Nanobody design against a bacterial tautomerase family protein

The site on this bacterial tautomerase family protein is largely polar. Its helices and an adjoining loop present lysine, arginine, glutamate, amide and hydroxyl side chains, with a few nonpolar residues among them. Water already solvates such a surface well, so a binder has to make up for the water it displaces while accommodating charges of both signs.

Target sequence: MPLVRISLRRGKSAQHIAAIRNSVYRAMVEAFNVPQNDRFILVHQHDTEEFDYDPNYLDVPRTDDLVIIQIACNNTRTIEQKKAFYQRTAELLSKEPGLRPQDVFINLLETGKENWSFGNGVAQYA

Starting nanobody (VHH) sequence: QVQLQESGGGLVQAGGSLRLSCAASGSIFKLAAMDWDRQAPGKQRELVATISKKGRPVYADSVKGRFTISRDNAKNTVYLQMNSLKPEDTAVYYCNALFLNEGLLFEEYWGQGTQVTVSS

In silico complex, binder last:
């Protein structure tokens, strides 16, 4: 069960945003074996003063087309699956919507099953 | 419905060049991102190069500086110019089209592949 938050600068088209959502989801299906219909993706668009990033951190040149993808997920994936996910996400986003790979920023936030409540105040996984 | 037809593969000696072509049928070509992927015997298919619908290319590290992807929207054709070929470039090369349909869902099409063999 991944919960995805995608942050980017405001001003992108609905097609651009849909391409991002679909590319991230496809990468999760392929690399993390996410089931169909397990899709929770939020897109956060930010004005200039709310989107502050370093254009060269770790010698990766970034532009205002930067997309920050944060995924909360259970601690069940190997290092190899994570590396495959990072690579595949950058590949897919380079196809649609056509992002530079340098503008694809991914952070995984791994947690335990007891840290989820999907509704009704119940911990369905614990 | 989209059909993709690769051509231009063959046998070439190391250091040589080939130009692959992929002709697309149908009206969606200018709406699609186009890829060249390759699959060597016993290996997984890997991305070689992609070109966005607006013409921006991205390359795998193993081919940067040697390969050039381009597109001609008037001819509905994507090209891969392969220079300084190495034996490790030996593979079946596949053309791929990816576009976002009216329902905002991905549609993807693959060609049948063309064999490239680089002899030492």
């Amino acid at each position: 069960m991944p919960l995805v938050r995608i942050s980017l600068r405001r001003g992108k088209s609905a097609q651009h945003i849909a391409a991002i959502r679909n590319s991230v989801y496809r990468a999760m299906v392929e690399a993390f074996n996410v089931p169909q219909n397990d899709r929770f993706i939020l897109v956060h668009q930010h004005d200039t003063e709310e989107f502050d990033y370093d254009p060269n951190y770790l010698d990766v040149p970034r532009t205002d087309d930067l997309v920050i993808i944060q995924i909360a997920c259970n601690n069940t994936r190997t290092i190899e699956q994570k590396k495959a996910f990072y690579q595949r996400t950058a590949e897919l986003l380079s196809k649609e919507p056509g992002l530079r790979p340098q503008d694809v920023f991914i952070n995984l936030l791994e947690t335990g099953k007891e840290n989820w409540s999907f509704g009704n105040g119940v911990a369905q996984y614990a | 419905q989209v059909q993709l037809q690769e051509s231009g593969g063959g046998l070439v000696q190391a250091g040589g060049s080939l130009r692959l072509s992929c002709a697309a049928s149908g009206s969606i070509f200018k709406l699609a991102a186009m890829d060249w992927d390759r699959q060597a015997p016993g290996k997984q298919r890997e991305l070689v190069a992609t070109i966005s619908k607006k013409g921006r290319p991205v390359y795998a590290d193993s081919v940067k500086g040697r390969f050039t992807i381009s597109r001609d929207n008037a001819k509905n054709t994507v090209y891969l110019q392969m220079n300084s070929l190495k034996p490790e470039d030996t593979a079946v090369y596949y053309c791929n089209a990816l576009f976002l349909n009216e329902g905002l869902l991905f549609e993807e099409y693959w060609g049948q592949g063309t064999q490239v063999t680089v002899s030492s």

Residues are numbered sequentially along each chain, not by an antibody scheme. Every binding outcome here is computed from a predicted structure, and nothing is measured.

In the starting design, the nanobody's CDR1 meets target K95, with A33 against the side chain and D35 forming a salt bridge to it. Framework L47 rests on target E91. In CDR2, R56 lies against target R100 and hydrogen bonds to the backbone of target G98, while V58 meets target P101. CDR3 supplies the rest: L98 contacts target K95 and E96, L100 and L104 lie along the target helix that carries Q15, F106 spans that helix and target E96, and E108 pairs with target R26. Each design below is made from the template, meaning the best design so far, which at first is this starting sequence.

Design 1. L104P, in CDR3, is predicted to bind more weakly than the template. The leucine lies against target Q15 and A18, and its backbone hydrogen bonds to target N22. With proline, the nanobody cannot be placed reliably on the target. Proline restricts the backbone and has no amide hydrogen, so it may disturb the loop shape that supports this bond. The template keeps L104.

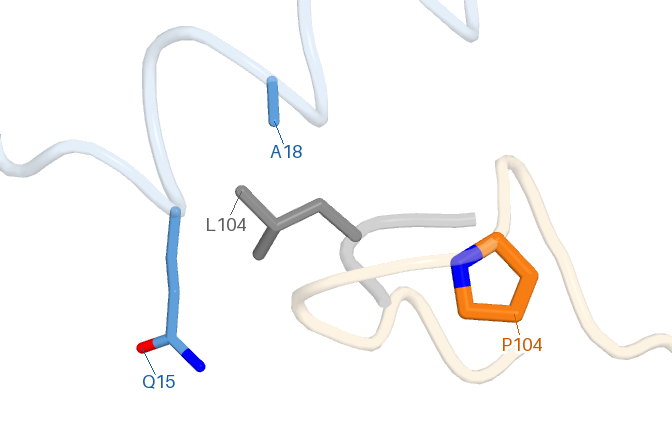
L104P is laid onto the earlier design's pose, with the old side chain in gray, the new one in orange and target Q15 and A18 in blue. Only one of the repeated predictions is pictured each time, with dashes for its possible hydrogen bonds; the description keeps to bonds found in a majority of the models.

Design 2. L104V, at the same CDR3 position, is expected to be a weaker binder. No dependable binding geometry emerges to replace the leucine's contacts with target Q15, A18 and N22. Valine is still nonpolar, but it is shorter and branches right beside the backbone, which suggests that reach or backbone freedom matters more here than hydrophobicity alone. The change is dropped.

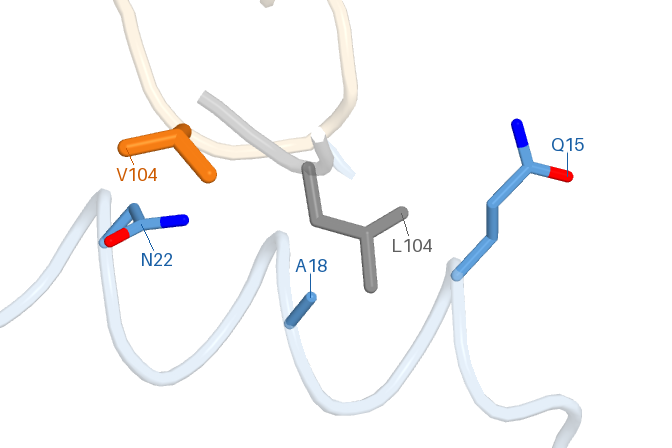
L104V is shown with target Q15, A18 and N22.

Design 3. The CDR3 change F99L is predicted to be damaging. The phenylalanine only grazes target E96, yet the leucine variant has no well-defined place on the target. So slight a contact does not explain the result, although an indirect effect on the shape of CDR3 is possible. The template is unchanged.

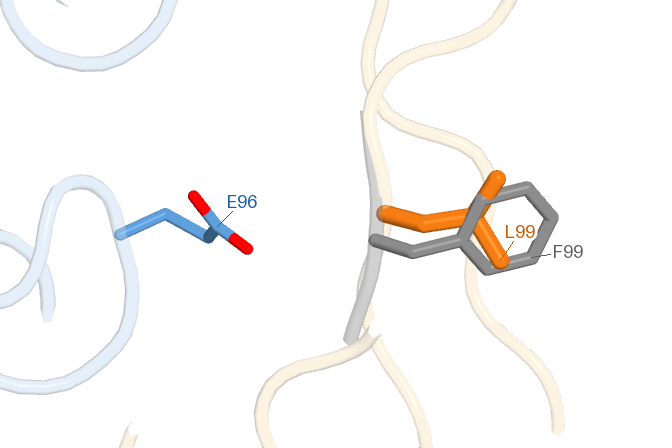
F99L appears beside target E96.

Design 4. S52D, in CDR2, is predicted to be tolerated, with binding about level with the template. The serine brushes target G98, and the aspartate makes similarly faint contact with target S94, K95 and G98. Elsewhere, binder R56 stops resting against target R100. The added negative charge forms no salt bridge with the nearby lysine, perhaps because it sits too far toward the rim of the interface. Serine stays.

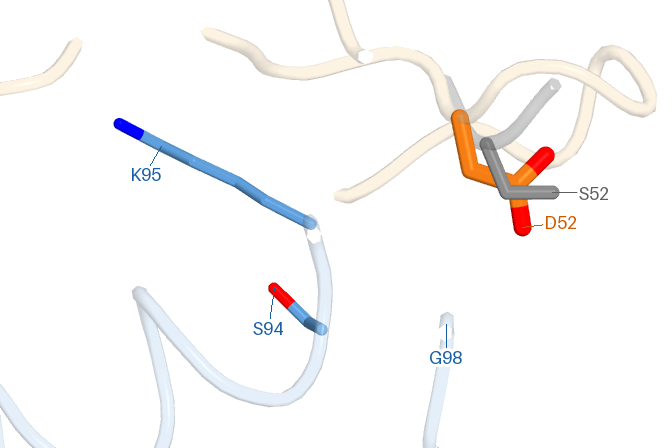
S52D is drawn with target S94, K95 and G98.

Design 5. With L105M in CDR3, the nanobody is expected to bind about as well as before. Leucine and methionine alike only skim target N22, and the contact between binder V58 and target P101 is lost without an evident net cost. Exchanging similar nonpolar side chains probably matters little where neither is much engaged with the target. The change is not carried forward.

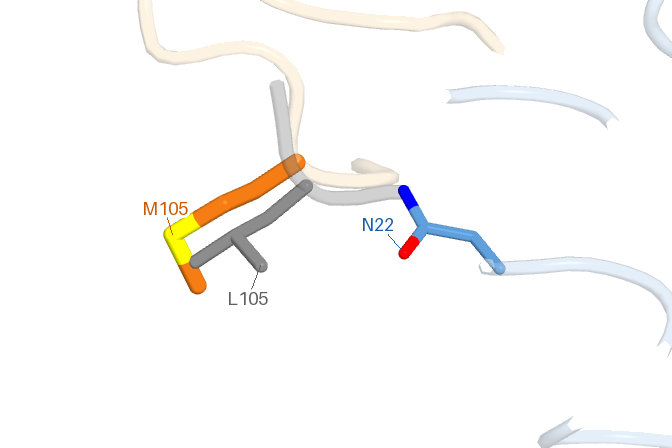
L105M is seen next to target N22.

Design 6. F99R and L100M, made together in CDR3, give a design that is predicted to bind more tightly. Binder R99 stays as marginal to target E96 as the phenylalanine is. At binder position 100, leucine reaches only target Q15, whereas methionine lies across target Q15, A18, A19 and E96, with backbone hydrogen bonds to Q15 and E96. Binder F106 also shifts, leaving target A19 and meeting target R26. A flexible, unbranched methionine plausibly suits the shallow surface over the helix alanines. The contacts point toward M100, but neither change is tested alone, so the gain belongs to the pair. Both enter the template.

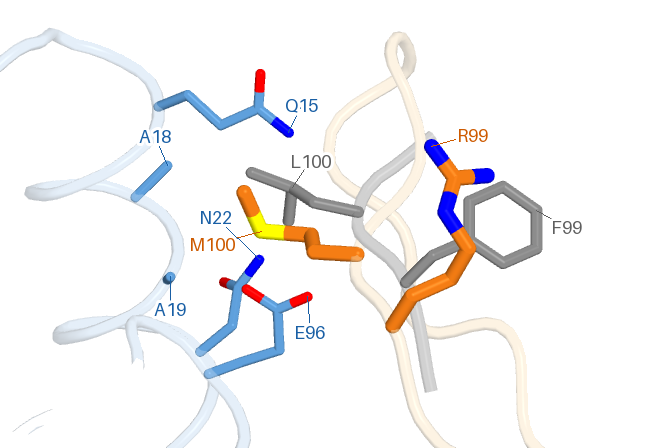
L100M and F99R are shown with target Q15, A18, A19, N22 and E96.

Design 7. E108L, in CDR3, is predicted to be severely damaging. The glutamate forms a salt bridge with target R26, and the leucine variant yields no trustworthy complex. Leucine offers the arginine neither an opposite charge nor a side-chain hydrogen bond acceptor, so the likely cause is the loss of a pairing that holds this end of the loop on the target. E108 is retained.

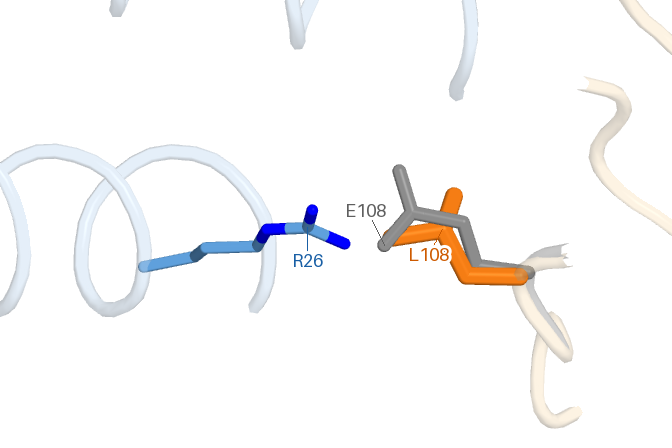
E108L is overlaid on the earlier design's pose beside target R26.

Design 8. The design with F106I in CDR3 is expected to be a much weaker binder. In the template, the ring touches target N22, S23 and R26 on the helix and target E96 on the loop. With isoleucine, the position of the nanobody becomes uncertain. A broad, flat ring can lie against the carbon portions of several polar side chains at once, and the smaller, branched isoleucine probably cannot span them. The template keeps F106.

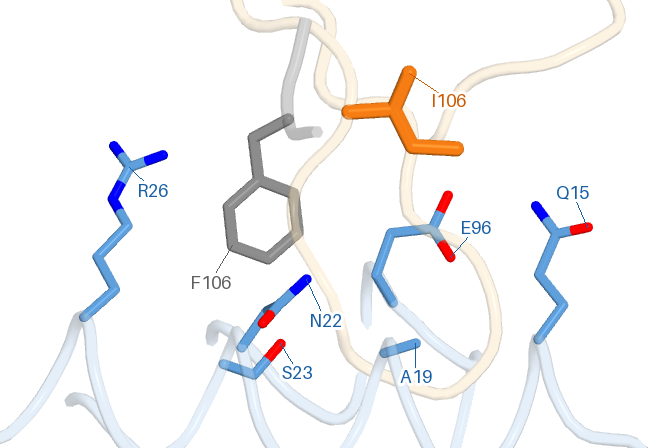
F106I is laid onto the earlier design's pose among target Q15, A19, N22, S23, R26 and E96.

Design 9. T50I, in CDR2, is predicted to be advantageous. Threonine makes only glancing contact with target S94 and K95, while isoleucine settles against both and also against target E91. Glutamate and lysine carry their charges on hydrocarbon stems, and replacing a hydroxyl with a larger nonpolar group plausibly covers those stems better. The gain comes even though binder R56 loses a hydrogen bond to the backbone of target L99 and binder M100 loses its packing against target E96. I50 joins the template.

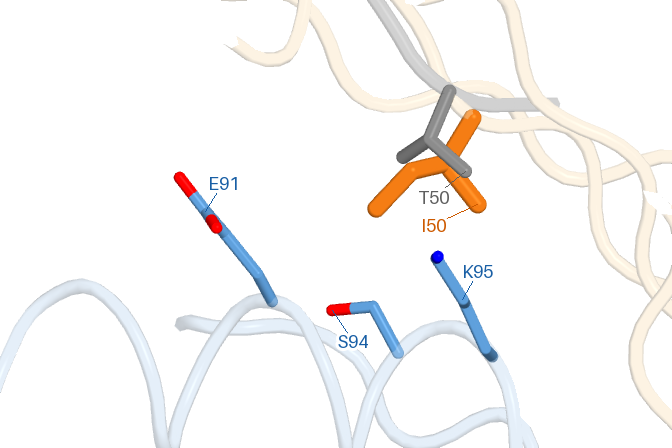
T50I appears with target E91, S94 and K95.

Design 10. With L98F in CDR3, the nanobody is expected to be a stronger binder. Phenylalanine keeps the leucine's contacts with target K95 and E96 and extends to target L92, one of the few hydrophobic side chains at the site. Binder M100 regains its packing against target E96, while binder I50 gives up target S94. The larger ring seems to fill space that leucine leaves open. F98 is carried forward alongside I50, R99 and M100.

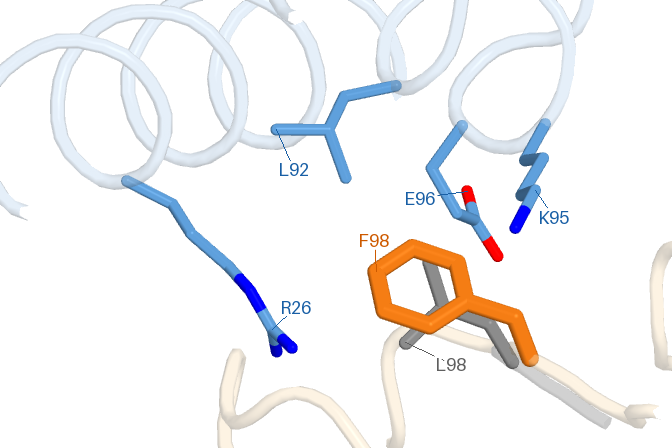
L98F is drawn with target R26, L92, K95 and E96.

Design 11. F106I, now made in the template that carries I50 and F98, is predicted to bind far more weakly. The CDR3 phenylalanine still covers target N22, S23, R26 and E96, and its replacement again leaves no reliable arrangement of the two proteins. Better packing elsewhere does not compensate. The same result in two backgrounds strengthens the inference that this ring is central to the interface, and the change is discarded.

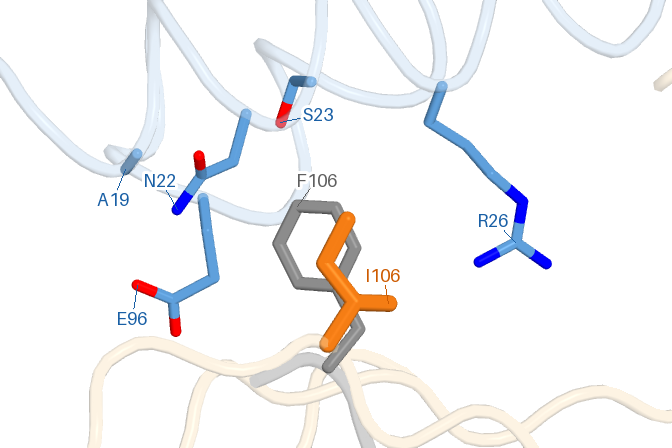
F106I is shown with target A19, N22, S23, R26 and E96.

Design 12. S52N, in CDR2, leaves predicted binding essentially unchanged. In this template the serine lightly touches target S94, and asparagine adds only a faint contact with target G98. Its amide could donate or accept hydrogen bonds, but it finds no steady partner on the target. The template stays as it is.

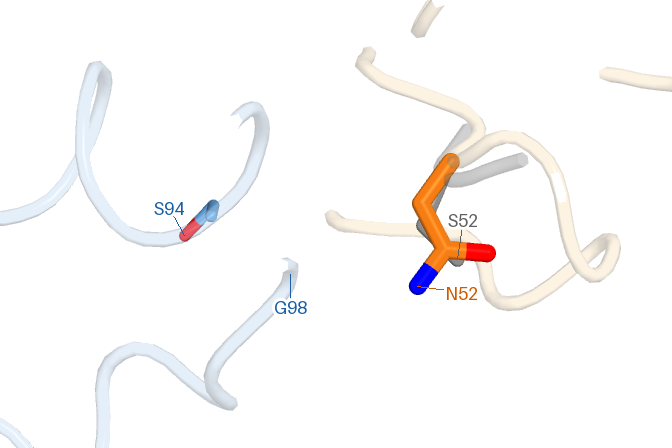
S52N is seen beside target S94 and G98.

Design 13. S52G, at the same CDR2 position, is predicted to be tolerated, with no clear gain or loss. Removing the side chain ends the light touch on target S94 and leaves no consistent target contact. Since aspartate, asparagine and glycine all fare about as well as serine, this side chain appears to contribute little. Serine remains in the template.

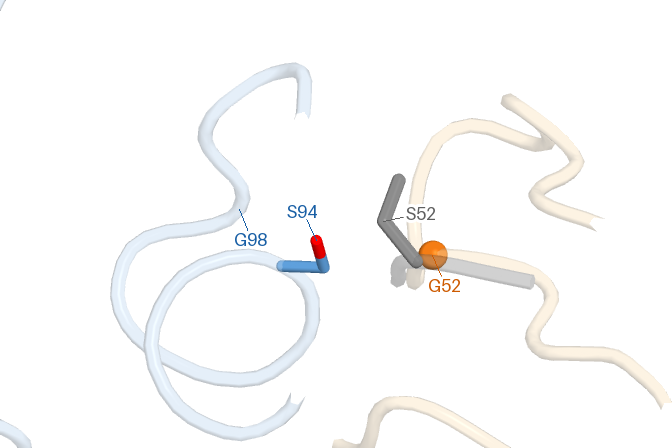
S52G appears with target S94 and G98.

Design 14. The CDR3 pair M100N and F106Q is expected to make a far weaker binder. In the template, M100 stretches over target Q15, A18, A19, N22 and E96 and has a backbone hydrogen bond to E96, while F106 covers the neighboring surface out to target R26. The variant has no convincing bound position. Amides might seem a natural match for a polar site, but they are smaller than the side chains they replace and costlier to remove from water, which may undo the packing. The loss cannot be divided between the changes, and neither is kept.

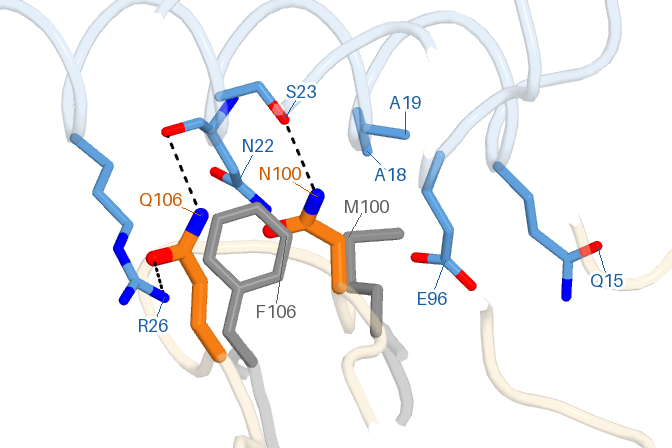
M100N and F106Q are drawn with target Q15, A18, A19, N22, S23, R26 and E96.

Design 15. D35E in CDR1 together with I50K in CDR2 is predicted to be highly damaging. Both template residues engage target K95: D35 forms the salt bridge, and I50 lies against it and target E91. The altered nanobody cannot be positioned with confidence. Glutamate keeps the charge but may be too long for the existing bridge, while lysine brings a positive charge close to target K95 in place of a compact nonpolar contact. Either or both could be responsible. The template retains D35 and I50.

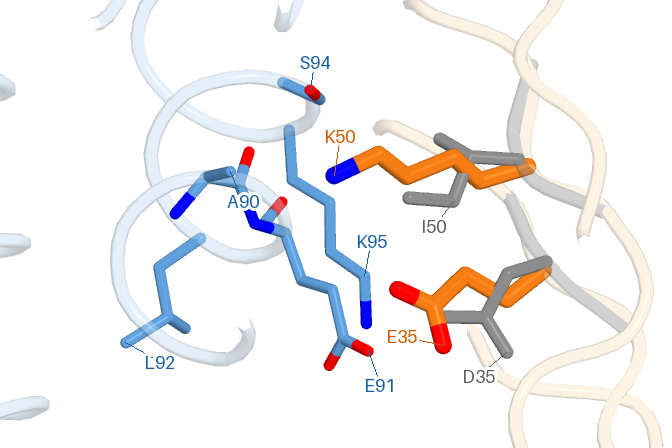
I50K and D35E are overlaid on the earlier design's pose with target A90, E91, L92, S94 and K95.

Design 16. L104H, in CDR3, is expected to bind about as tightly as the template. Histidine preserves the leucine's contact with target A18 and the backbone hydrogen bond to target N22. It adds a hydrogen bond to target Q15 with no net benefit, perhaps because water serves that glutamine equally well. Histidine and leucine both branch farther from the backbone than valine and lack proline's constraint, so shape may explain this position better than polarity does. The change is not adopted.

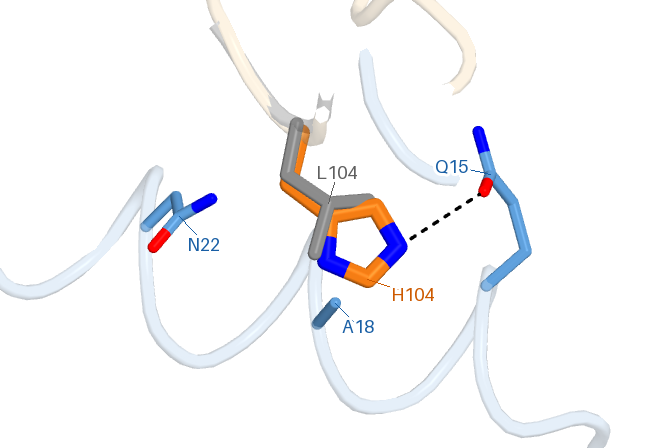
L104H is shown with target Q15, A18 and N22.

The best design overall is design 10, which carries T50I, L98F, F99R and L100M. It is predicted to bind far more tightly than the starting nanobody, and its interface is modelled with confidence.

Final sequence: QVQLQESGGGLVQAGGSLRLSCAASGSIFKLAAMDWDRQAPGKQRELVAIISKKGRPVYADSVKGRFTISRDNAKNTVYLQMNSLKPEDTAVYYCNAFRMNEGLLFEEYWGQGTQVTVSS

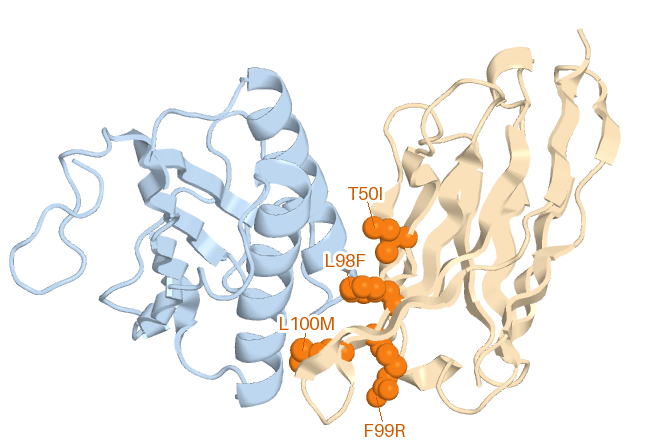
The whole final complex is shown with the target in pale blue, the binder in pale orange and the side chains that differ from the start as orange spheres.

For this target, the predictions favor broad nonpolar packing across the polar surface, with acidic partners for target K95 and R26. Around target K95, that means binder D35 for the salt bridge, A33 alongside, a nonpolar I50 reaching target E91, and an aromatic F98 reaching target L92. Along the target helix from Q15 to R26, it means a large ring at binder position 106, glutamate at 108 and a long, flexible side chain such as methionine at 100, although M100 is supported only in combination with R99. Binder position 104 accepts leucine or histidine, both of which maintain the backbone bond to target N22. Binder L47, R56 and V58 complete the interface but, like A33, are untested.

The predictions disfavor replacing binder F106 with isoleucine, trading E108 for leucine, and putting proline or valine at 104. They also count against the paired amides at 100 and 106 and against D35E combined with I50K. The changes tried at binder positions 52 and 105 make little predicted difference, but F99L shows that a residue with almost no target contact is not always free to change.